# Nanobody swaps against a KaiB family protein

The target is a circadian clock KaiB family protein from a Calditrichota bacterium.

Target sequence: MDNQKQIKYHFTLYILGLSVNSQNSLYNLKQMCELYLKDDYLMEIVDVLENPELAETEKILATPTLVIHKPGPVKRLVGDLGNWDRLIELLGIDI

Starting nanobody, numbered sequentially along the chain: DVQLVESGGGVVQPGGSLRLSCVASGYISSTNQMGWYRQAPGKEREKVAHIYSAILPEYADSAKGRFTISRDESKNTVYLQMNSLRPEDTAAYYCRAISSEGLLAYWGQGTLVTVSS

In silico complex, binder last:
């Protein structure tokens, strides 16, 4: 309708190149977004090999790590994001 | 405030190619999402392609193997190279961007693509 809309979900996925766990986390996150979030999210993807200073600033100690900025408060989930129940809970999705 | 302007649409025969461009004015960071949607007459708007960073494009099934999204971060521009066009690709194509500043999604006015013999 109008030319702008407030986005409800905002998260950043920190990965390490194309490692198996990084690929799994990307797949799982994209699938969850398609099923539950449609277009109402901003997903940012940071490869720590390309941006080590961003990972250091955010104190990323393991990859993959998902940092959920919105909805608040800020939450973090380490691993390949295969536990969708936990991800849904942290994102505050009503099921 | 962000404004998106699409260009590159037109009329082509089946099997032809078009390259769409979308220029953003205002703040859009290199990690902020940009992409293309399309809407055919009488249908809902659908995703075509997105780019999350320079190395992570994503495509709808209907676009895989035929369309390529790319981004020129220095010019705040995203492109959609559309090859092997089919009549079912006929639609208005819209650029969408999400700015992490304010967490707002923006839409362009659209550019028309018509594929007919």
């Amino acid at each position: 309708m109008d030319n702008q809309k407030q986005i409800k979900y905002h998260f950043t996925l920190y990965i390490l190149g194309l490692s198996v766990n990084s690929q799994n986390s990307l797949y799982n996150l994209k699938q969850m977004c398609e099923l539950y979030l449609k277009d109402d999210y901003l997903m940012e993807i940071v490869d720590v090999l390309e941006n080590p200073e961003l990972a250091e600033t955010e104190k990323i100690l393991a990859t993959p790590t998902l940092v959920i900025h919105k909805p608040g408060p800020v939450k973090r989930l380490v691993g390949d994001l295969g536990n969708w129940d936990r991800l849904i809970e942290l994102l505050g999705i009503d099921i | 405030d962000v404004q998106l302007v699409e260009s590159g649409g037109g009329v082509v025969q089946p099997g032809g190619s078009l390259r769409l461009s979308c220029v953003a004015s205002g703040y859009i960071s290199s990690t902020n999402q940009m992409g293309w949607y399309r809407q055919a007459p009488g249908k809902e708007r659908e995703k075509v392609a997105h780019i999350y960073s320079a190395i992570l494009p994503e495509y709808a099934d209907s676009a895989k193997g035929r369309f390529t999204i790319s981004r020129d971060e220095s010019k705040n521009t995203v492109y959609l190279q559309m090859n092997s066009l089919r009549p079912e690709d006929t639609a208005a194509y819209y650029c969408r961007a999400i700015s992490s500043e304010g967490l707002l999604a923006y839409w362009g006015q659209g550019t028309l693509v018509t594929v007919s013999s």

All structures and binding effects here are a model's predictions, presumably reasonable guesses but not measurements.

## L56F + R96K

The binder's L56, in CDR2, grazes target I45, while R96, in CDR3, hydrogen-bonds to the backbone of target D39. What happens with phenylalanine and lysine in their places?

The pair is predicted to diminish binding, so the starting design remains the running best. The model cannot place this candidate reliably, leaving its contacts unknown. Lysine keeps the charge but is shorter than arginine and may miss the backbone bond, though either swap could be responsible.

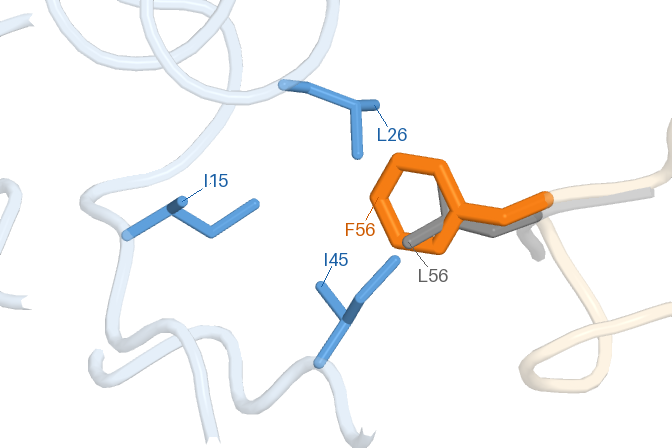
L56F is shown with target I15, L26 and I45, with the old side chain gray, the new one orange and target residues blue. Dashes in these pictures mark polar contacts in a single prediction; the text follows the consensus of the predictions, so the two can differ.

## N32K + S100P

In CDR1, N32 hydrogen-bonds to target E44. S100, in CDR3, brushes target H10, L42 and E44. How do a lysine and a proline fare here?

This candidate is far less likely to bind, by the model, and is dropped. Its position on the target is uncertain. Lysine complements glutamate in charge but may be too long for this spot, and proline could distort the loop.

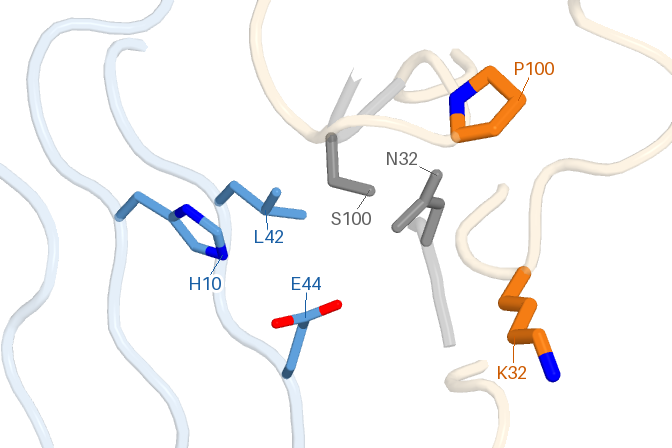
N32K and S100P are shown with target H10, L42 and E44.

## L103S + Y106L

The backbone of CDR3's L103 hydrogen-bonds to target Q6 and I7, and the residue packs against target I7, H10, L42 and K70. Y106 rests on target Q4. What follows when both become smaller?

Binding is predicted to diminish, and the running best stands. No dependable pose emerges. Serine can still make backbone bonds, so the cost may lie in losing leucine's nonpolar surface, tyrosine's ring, or both.

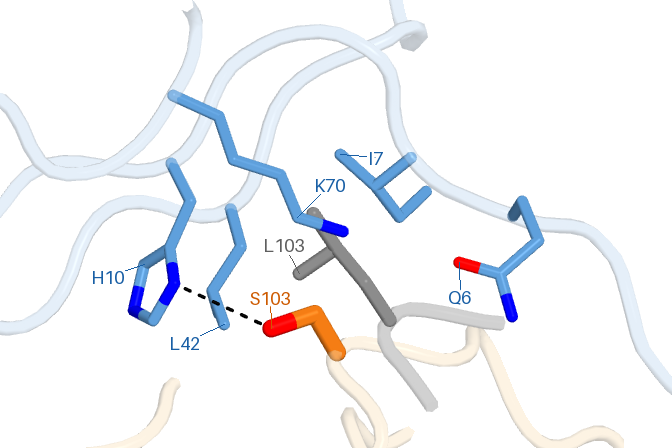
L103S is shown with target Q6, I7, H10, L42 and K70.

## N32E + R96K

These swaps alter the binder's hydrogen-bonding partners for target E44 and D39, respectively. What does glutamate at 32 do alongside lysine at 96?

By the model, the candidate is less likely to bind, so neither swap is kept. Its contacts are unresolved, but a glutamate beside target E44 would plausibly be repelled. R96K again shares the result with another swap, so its own effect is unknown.

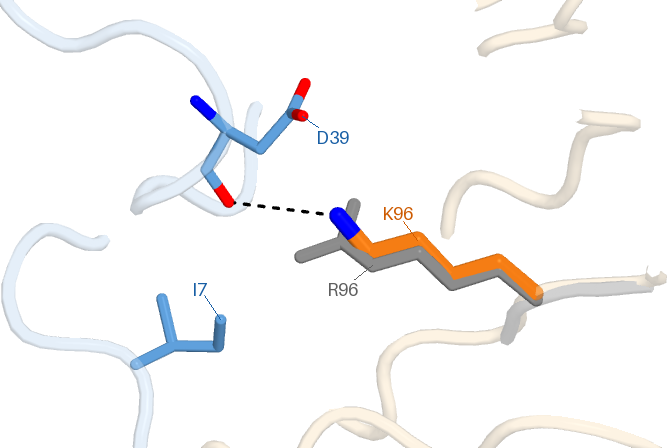
R96K is shown with target I7 and D39.

## T31S + L103G

CDR1's T31 both hydrogen-bonds to and lies against target E44. L103 touches target Q6, I7, H10, L42 and K70. What is the effect of trimming both?

The trimming is predicted to diminish binding and is not carried forward. The model settles on no clear arrangement. Serine retains threonine's hydroxyl, whereas glycine removes a whole side chain and loosens the backbone, making position 103 the likelier, though unproven, cause.

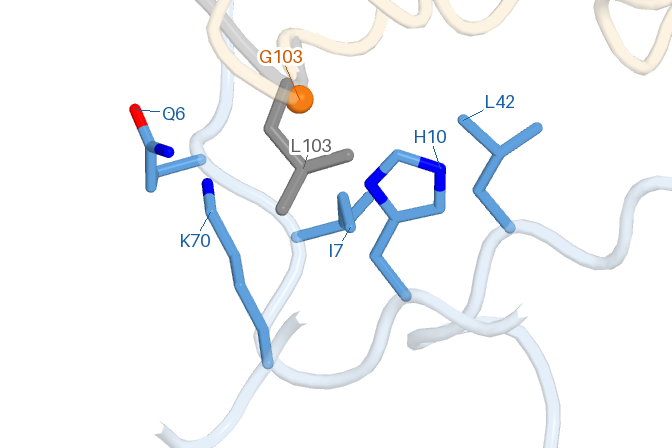
L103G is shown with target Q6, I7, H10, L42 and K70.

## L56F + L104K

L56 has only a glancing contact with target I45, and CDR3's L104 leans on target Q6. How does the design respond to a ring at 56 and a positive charge at 104?

Together they are predicted to boost binding, and this candidate becomes the running best. F56 packs against target I15, L26 and I45, a nonpolar patch that the larger ring seems to fill better. K104 lies along target K5 and Q6 and hydrogen-bonds to target Q4, suiting that polar stretch. The credit cannot be divided, but L56F's presence here points toward R96K as the first candidate's problem.

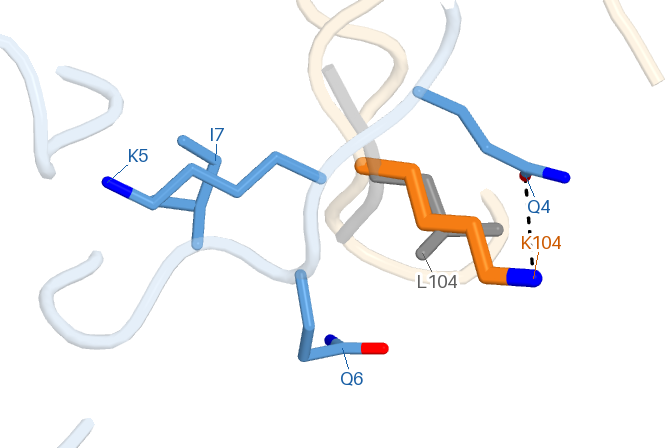
L104K is shown with target Q4, K5, Q6 and I7.

## Q33N + L103V

CDR1's Q33 skims target Y41, L42 and M43. L103 combines backbone bonds to target Q6 and I7 with broad packing. What if each loses one carbon?

The resulting candidate is more likely to bind, by the model, and takes over as the running best. N33 sits against target L42. V103 keeps both backbone bonds and the packing with target I7, H10 and L42, though not K70. Elsewhere, binder R96 gains packing with target D39, and binder I98 loses contact with target I7.

Unlike serine or glycine, valine preserves nonpolar bulk, and it favors an extended backbone, which may help it pair with the target. The gain could still come from either swap.

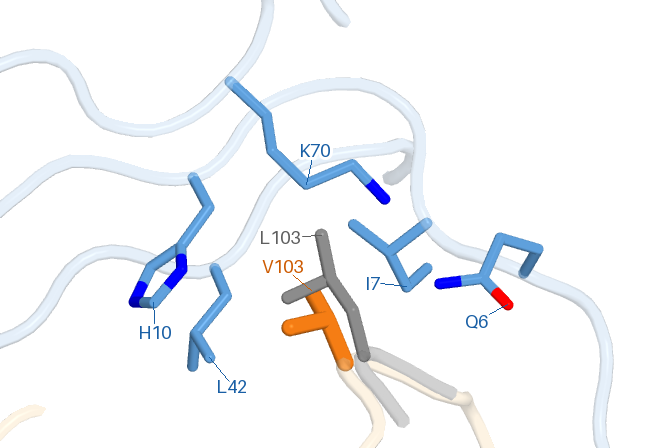
L103V is shown with target Q6, I7, H10, L42 and K70.

## I98V + S100W

Within CDR3, I98 presses on target L42, and S100 lightly touches target L42 and E44. What comes of shrinking the first and enlarging the second?

A large drop in binding is predicted, and the running best is unchanged. With no trustworthy pose, the cause is a guess: tryptophan may crowd a space that suits serine, while valine may thin the contact with target L42.

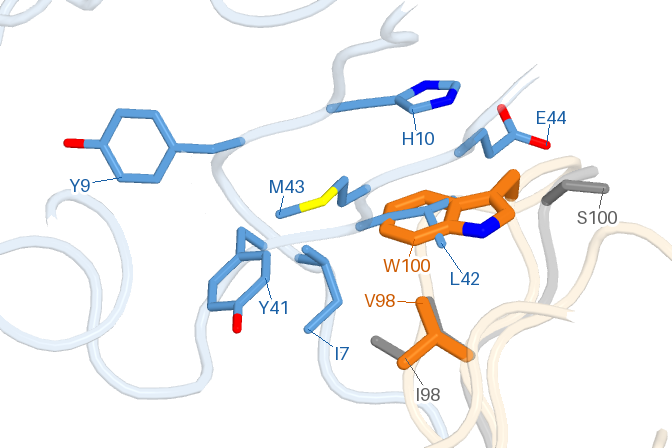
S100W and I98V, overlaid on the earlier design's pose, are shown with target I7, Y9, H10, Y41, L42, M43 and E44.

## Y52M + A105W

In the running best, CDR2's Y52 hydrogen-bonds to target Y41 and packs against target Y41, M43 and I45. CDR3's A105 pairs backbone to backbone with target K5 and touches target I7. How do methionine and tryptophan compare?

They are predicted to diminish binding sharply and are discarded. The model is unsure where the candidate sits. Methionine lacks tyrosine's ring and hydroxyl, and tryptophan may be too bulky to let the backbones meet.

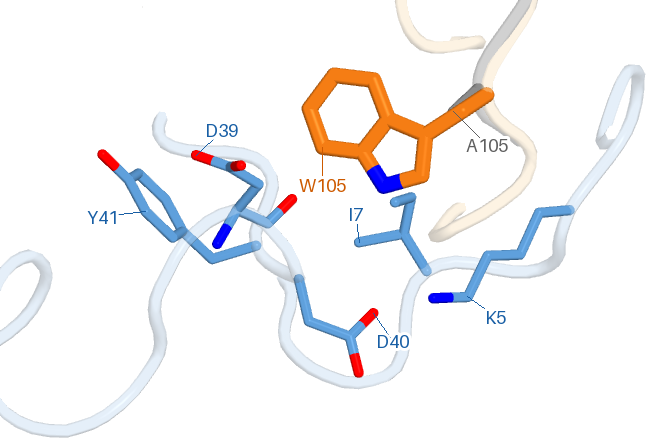
A105W, overlaid on the earlier design's pose, is shown with target K5, I7, D39, D40 and Y41.

## R96I + Y106N

R96 lies against target D39 and bonds to its backbone, while Y106 covers target Q4. What happens if the first turns nonpolar and the second small and polar?

The model rates this candidate much less likely to bind, so it is set aside. Its placement is unclear. Isoleucine has no side-chain donor for arginine's hydrogen bond, and asparagine offers less packing surface than tyrosine.

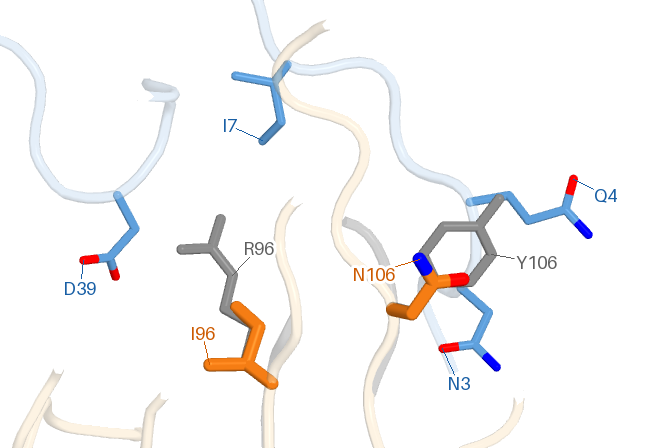
R96I and Y106N, overlaid on the earlier design's pose, are shown with target N3, Q4, I7 and D39.

## A105Y + Y106T

A105 meets target K5 and I7, and its neighbor Y106 meets target Q4. What does moving the tyrosine back one place, with threonine at 106, do?

Predicted binding diminishes greatly, and the running best stays. No firm pose is found. In an extended chain, adjacent side chains point opposite ways, so the ring probably cannot do its old job and may crowd position 105, as tryptophan might have.

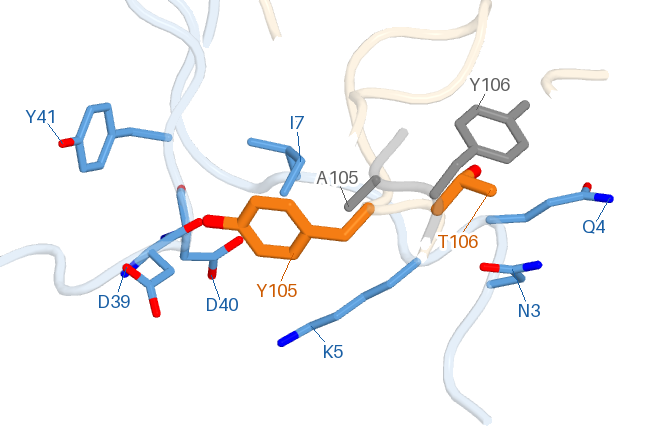
A105Y and Y106T, overlaid on the earlier design's pose, are shown with target N3, Q4, K5, I7, D39, D40 and Y41.

## R96Y + Y106S

R96 engages target D39, and Y106 engages target Q4. How does a hydroxyl-bearing replacement at each position perform?

This pair also leaves the binder far less likely to bind, by the model, and is not adopted. The contacts cannot be read reliably. Tyrosine can donate a hydrogen bond but lacks arginine's charge and flexibility, and serine may be too short to cover target Q4.

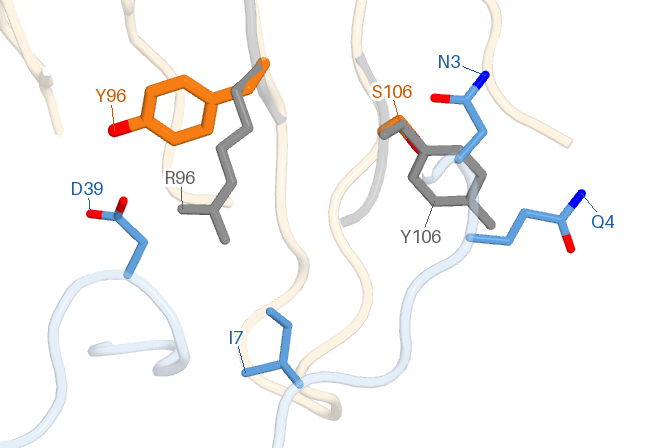
R96Y and Y106S, overlaid on the earlier design's pose, are shown with target N3, Q4, I7 and D39.

## R96W + I98W

R96 contacts target D39, and I98 contacts target L42. What do two tryptophans make of these sites?

They are predicted to diminish binding steeply, so both original residues stay. The model gives no convincing complex. Two large rings so close together may overfill the interface, and arginine's bond to the target backbone is probably lost.

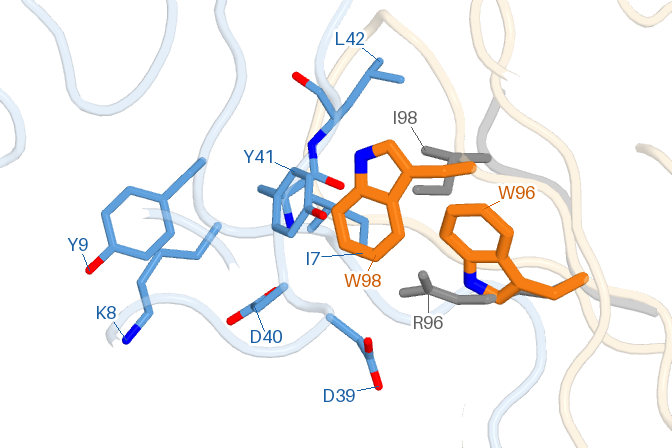
I98W and R96W, overlaid on the earlier design's pose, are shown with target I7, K8, Y9, D39, D40, Y41 and L42.

## I55V + S100G

CDR2's I55 has no consistent contact with the target, and S100 only grazes target L42 and E44. What follows from making each smaller?

By the model, binding becomes far less likely, and the candidate is dropped. It has no well-defined pose, and the sparse original contacts do not explain the result. Proline, tryptophan and glycine at 100 have all accompanied large losses, hinting that serine supports the loop's shape.

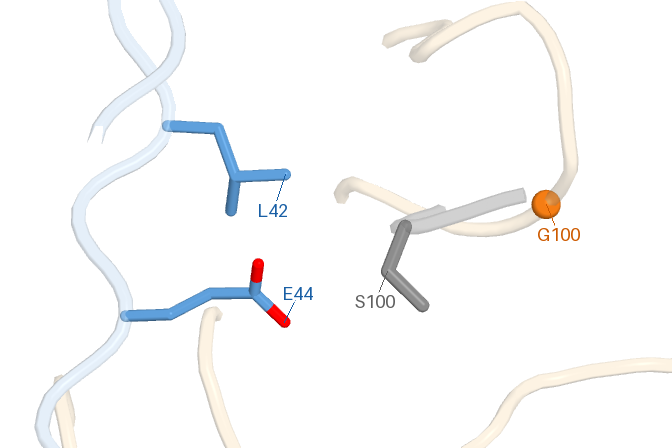
S100G, overlaid on the earlier design's pose, is shown with target L42 and E44.

## S53G + G102V

CDR2's S53 brushes target I45, and the backbone of CDR3's G102 hydrogen-bonds to target Q6. What results from removing one side chain and adding another?

The swaps are predicted to diminish binding heavily, and neither is retained. G53 makes no lasting target contact, and V102 merely skims target Q6, without the hydrogen bond. In the framework, binder K47 loses its salt bridge to target D39, while binder W107 gains packing with target N3. Branched valine may resist the backbone shape needed at 102, shifting the binder, though S53G could contribute.

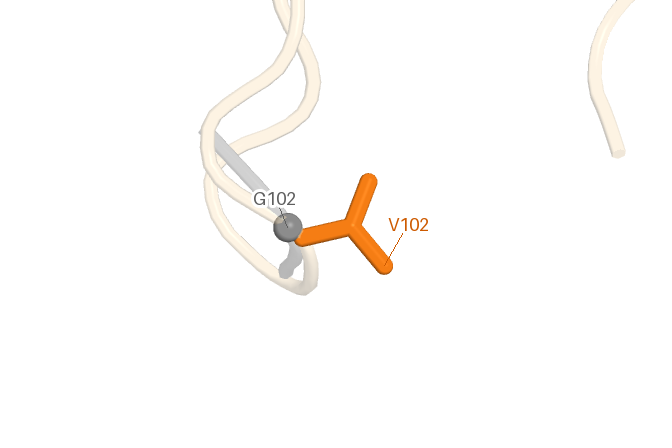
G102V is shown, with no target residue close enough to draw.

## S99I + G102D

CDR3's S99 has a faint contact with target L42, and G102 makes its backbone bond to target Q6. How do isoleucine and aspartate fare?

This combination is predicted to boost binding and becomes the running best. I99 still only grazes target L42, and D102 keeps the backbone bond. Binder Y52 gains packing with target K30 as binder E58 loses it. Binder I98 regains target I7, while binder V103 loses its packing with target L42.

The swapped residues add no contacts, so any benefit is probably indirect. Aspartate tolerates turn conformations that valine disfavors, and the pair may steady the loop.

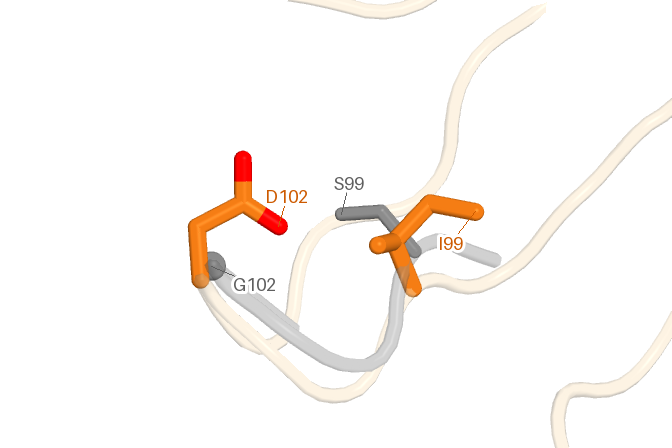
G102D and S99I are shown, with no target residue close enough to draw.

## The final design

The best design overall carries Q33N + L56F + S99I + G102D + L103V + L104K. By the model, it is far more likely to bind than the start, although its predicted interface is only moderately confident.

Final sequence: DVQLVESGGGVVQPGGSLRLSCVASGYISSTNNMGWYRQAPGKEREKVAHIYSAIFPEYADSAKGRFTISRDESKNTVYLQMNSLRPEDTAAYYCRAIISEDVKAYWGQGTLVTVSS

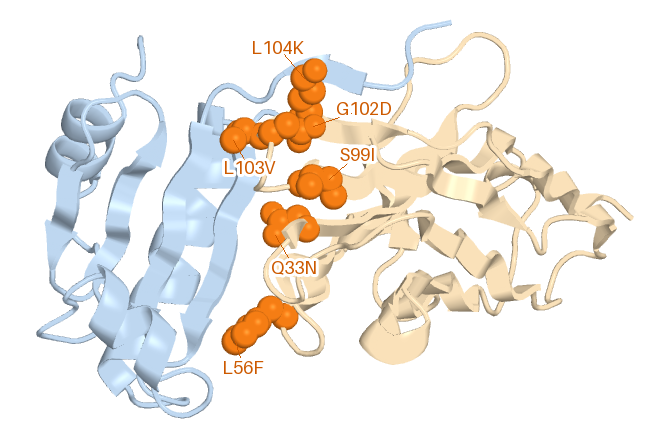
The whole final complex is shown with the target pale blue, the binder pale orange and the side chains that differ from the start as orange spheres.

## What this target wants

The predictions favor a binder whose backbone, from 102 to 107, runs along target N3 to I7 and hydrogen-bonds to it. That stretch does best with a turn-tolerant residue at 102, nonpolar valine at 103, lysine at 104 reaching target Q4, small alanine at 105 and tyrosine at 106.

Target D39 is held by binder Y37, K47 and R96, and target E44 by the short polar T31 and N32. Binder N33 and I98 cover target L42, with N33 also bonding to the backbone of target M43. Aromatic rings suit binder 52, against target K30, Y41, M43 and I45, and binder 56, against target L26 and I45.

The predictions disfavor replacing binder R96, S100 or Y106, placing a charge at 32, stripping nonpolar bulk from 103, putting valine at 102, or adding large rings at 98 or 105. Every swap was made in a pair, so these preferences for single positions remain inferences.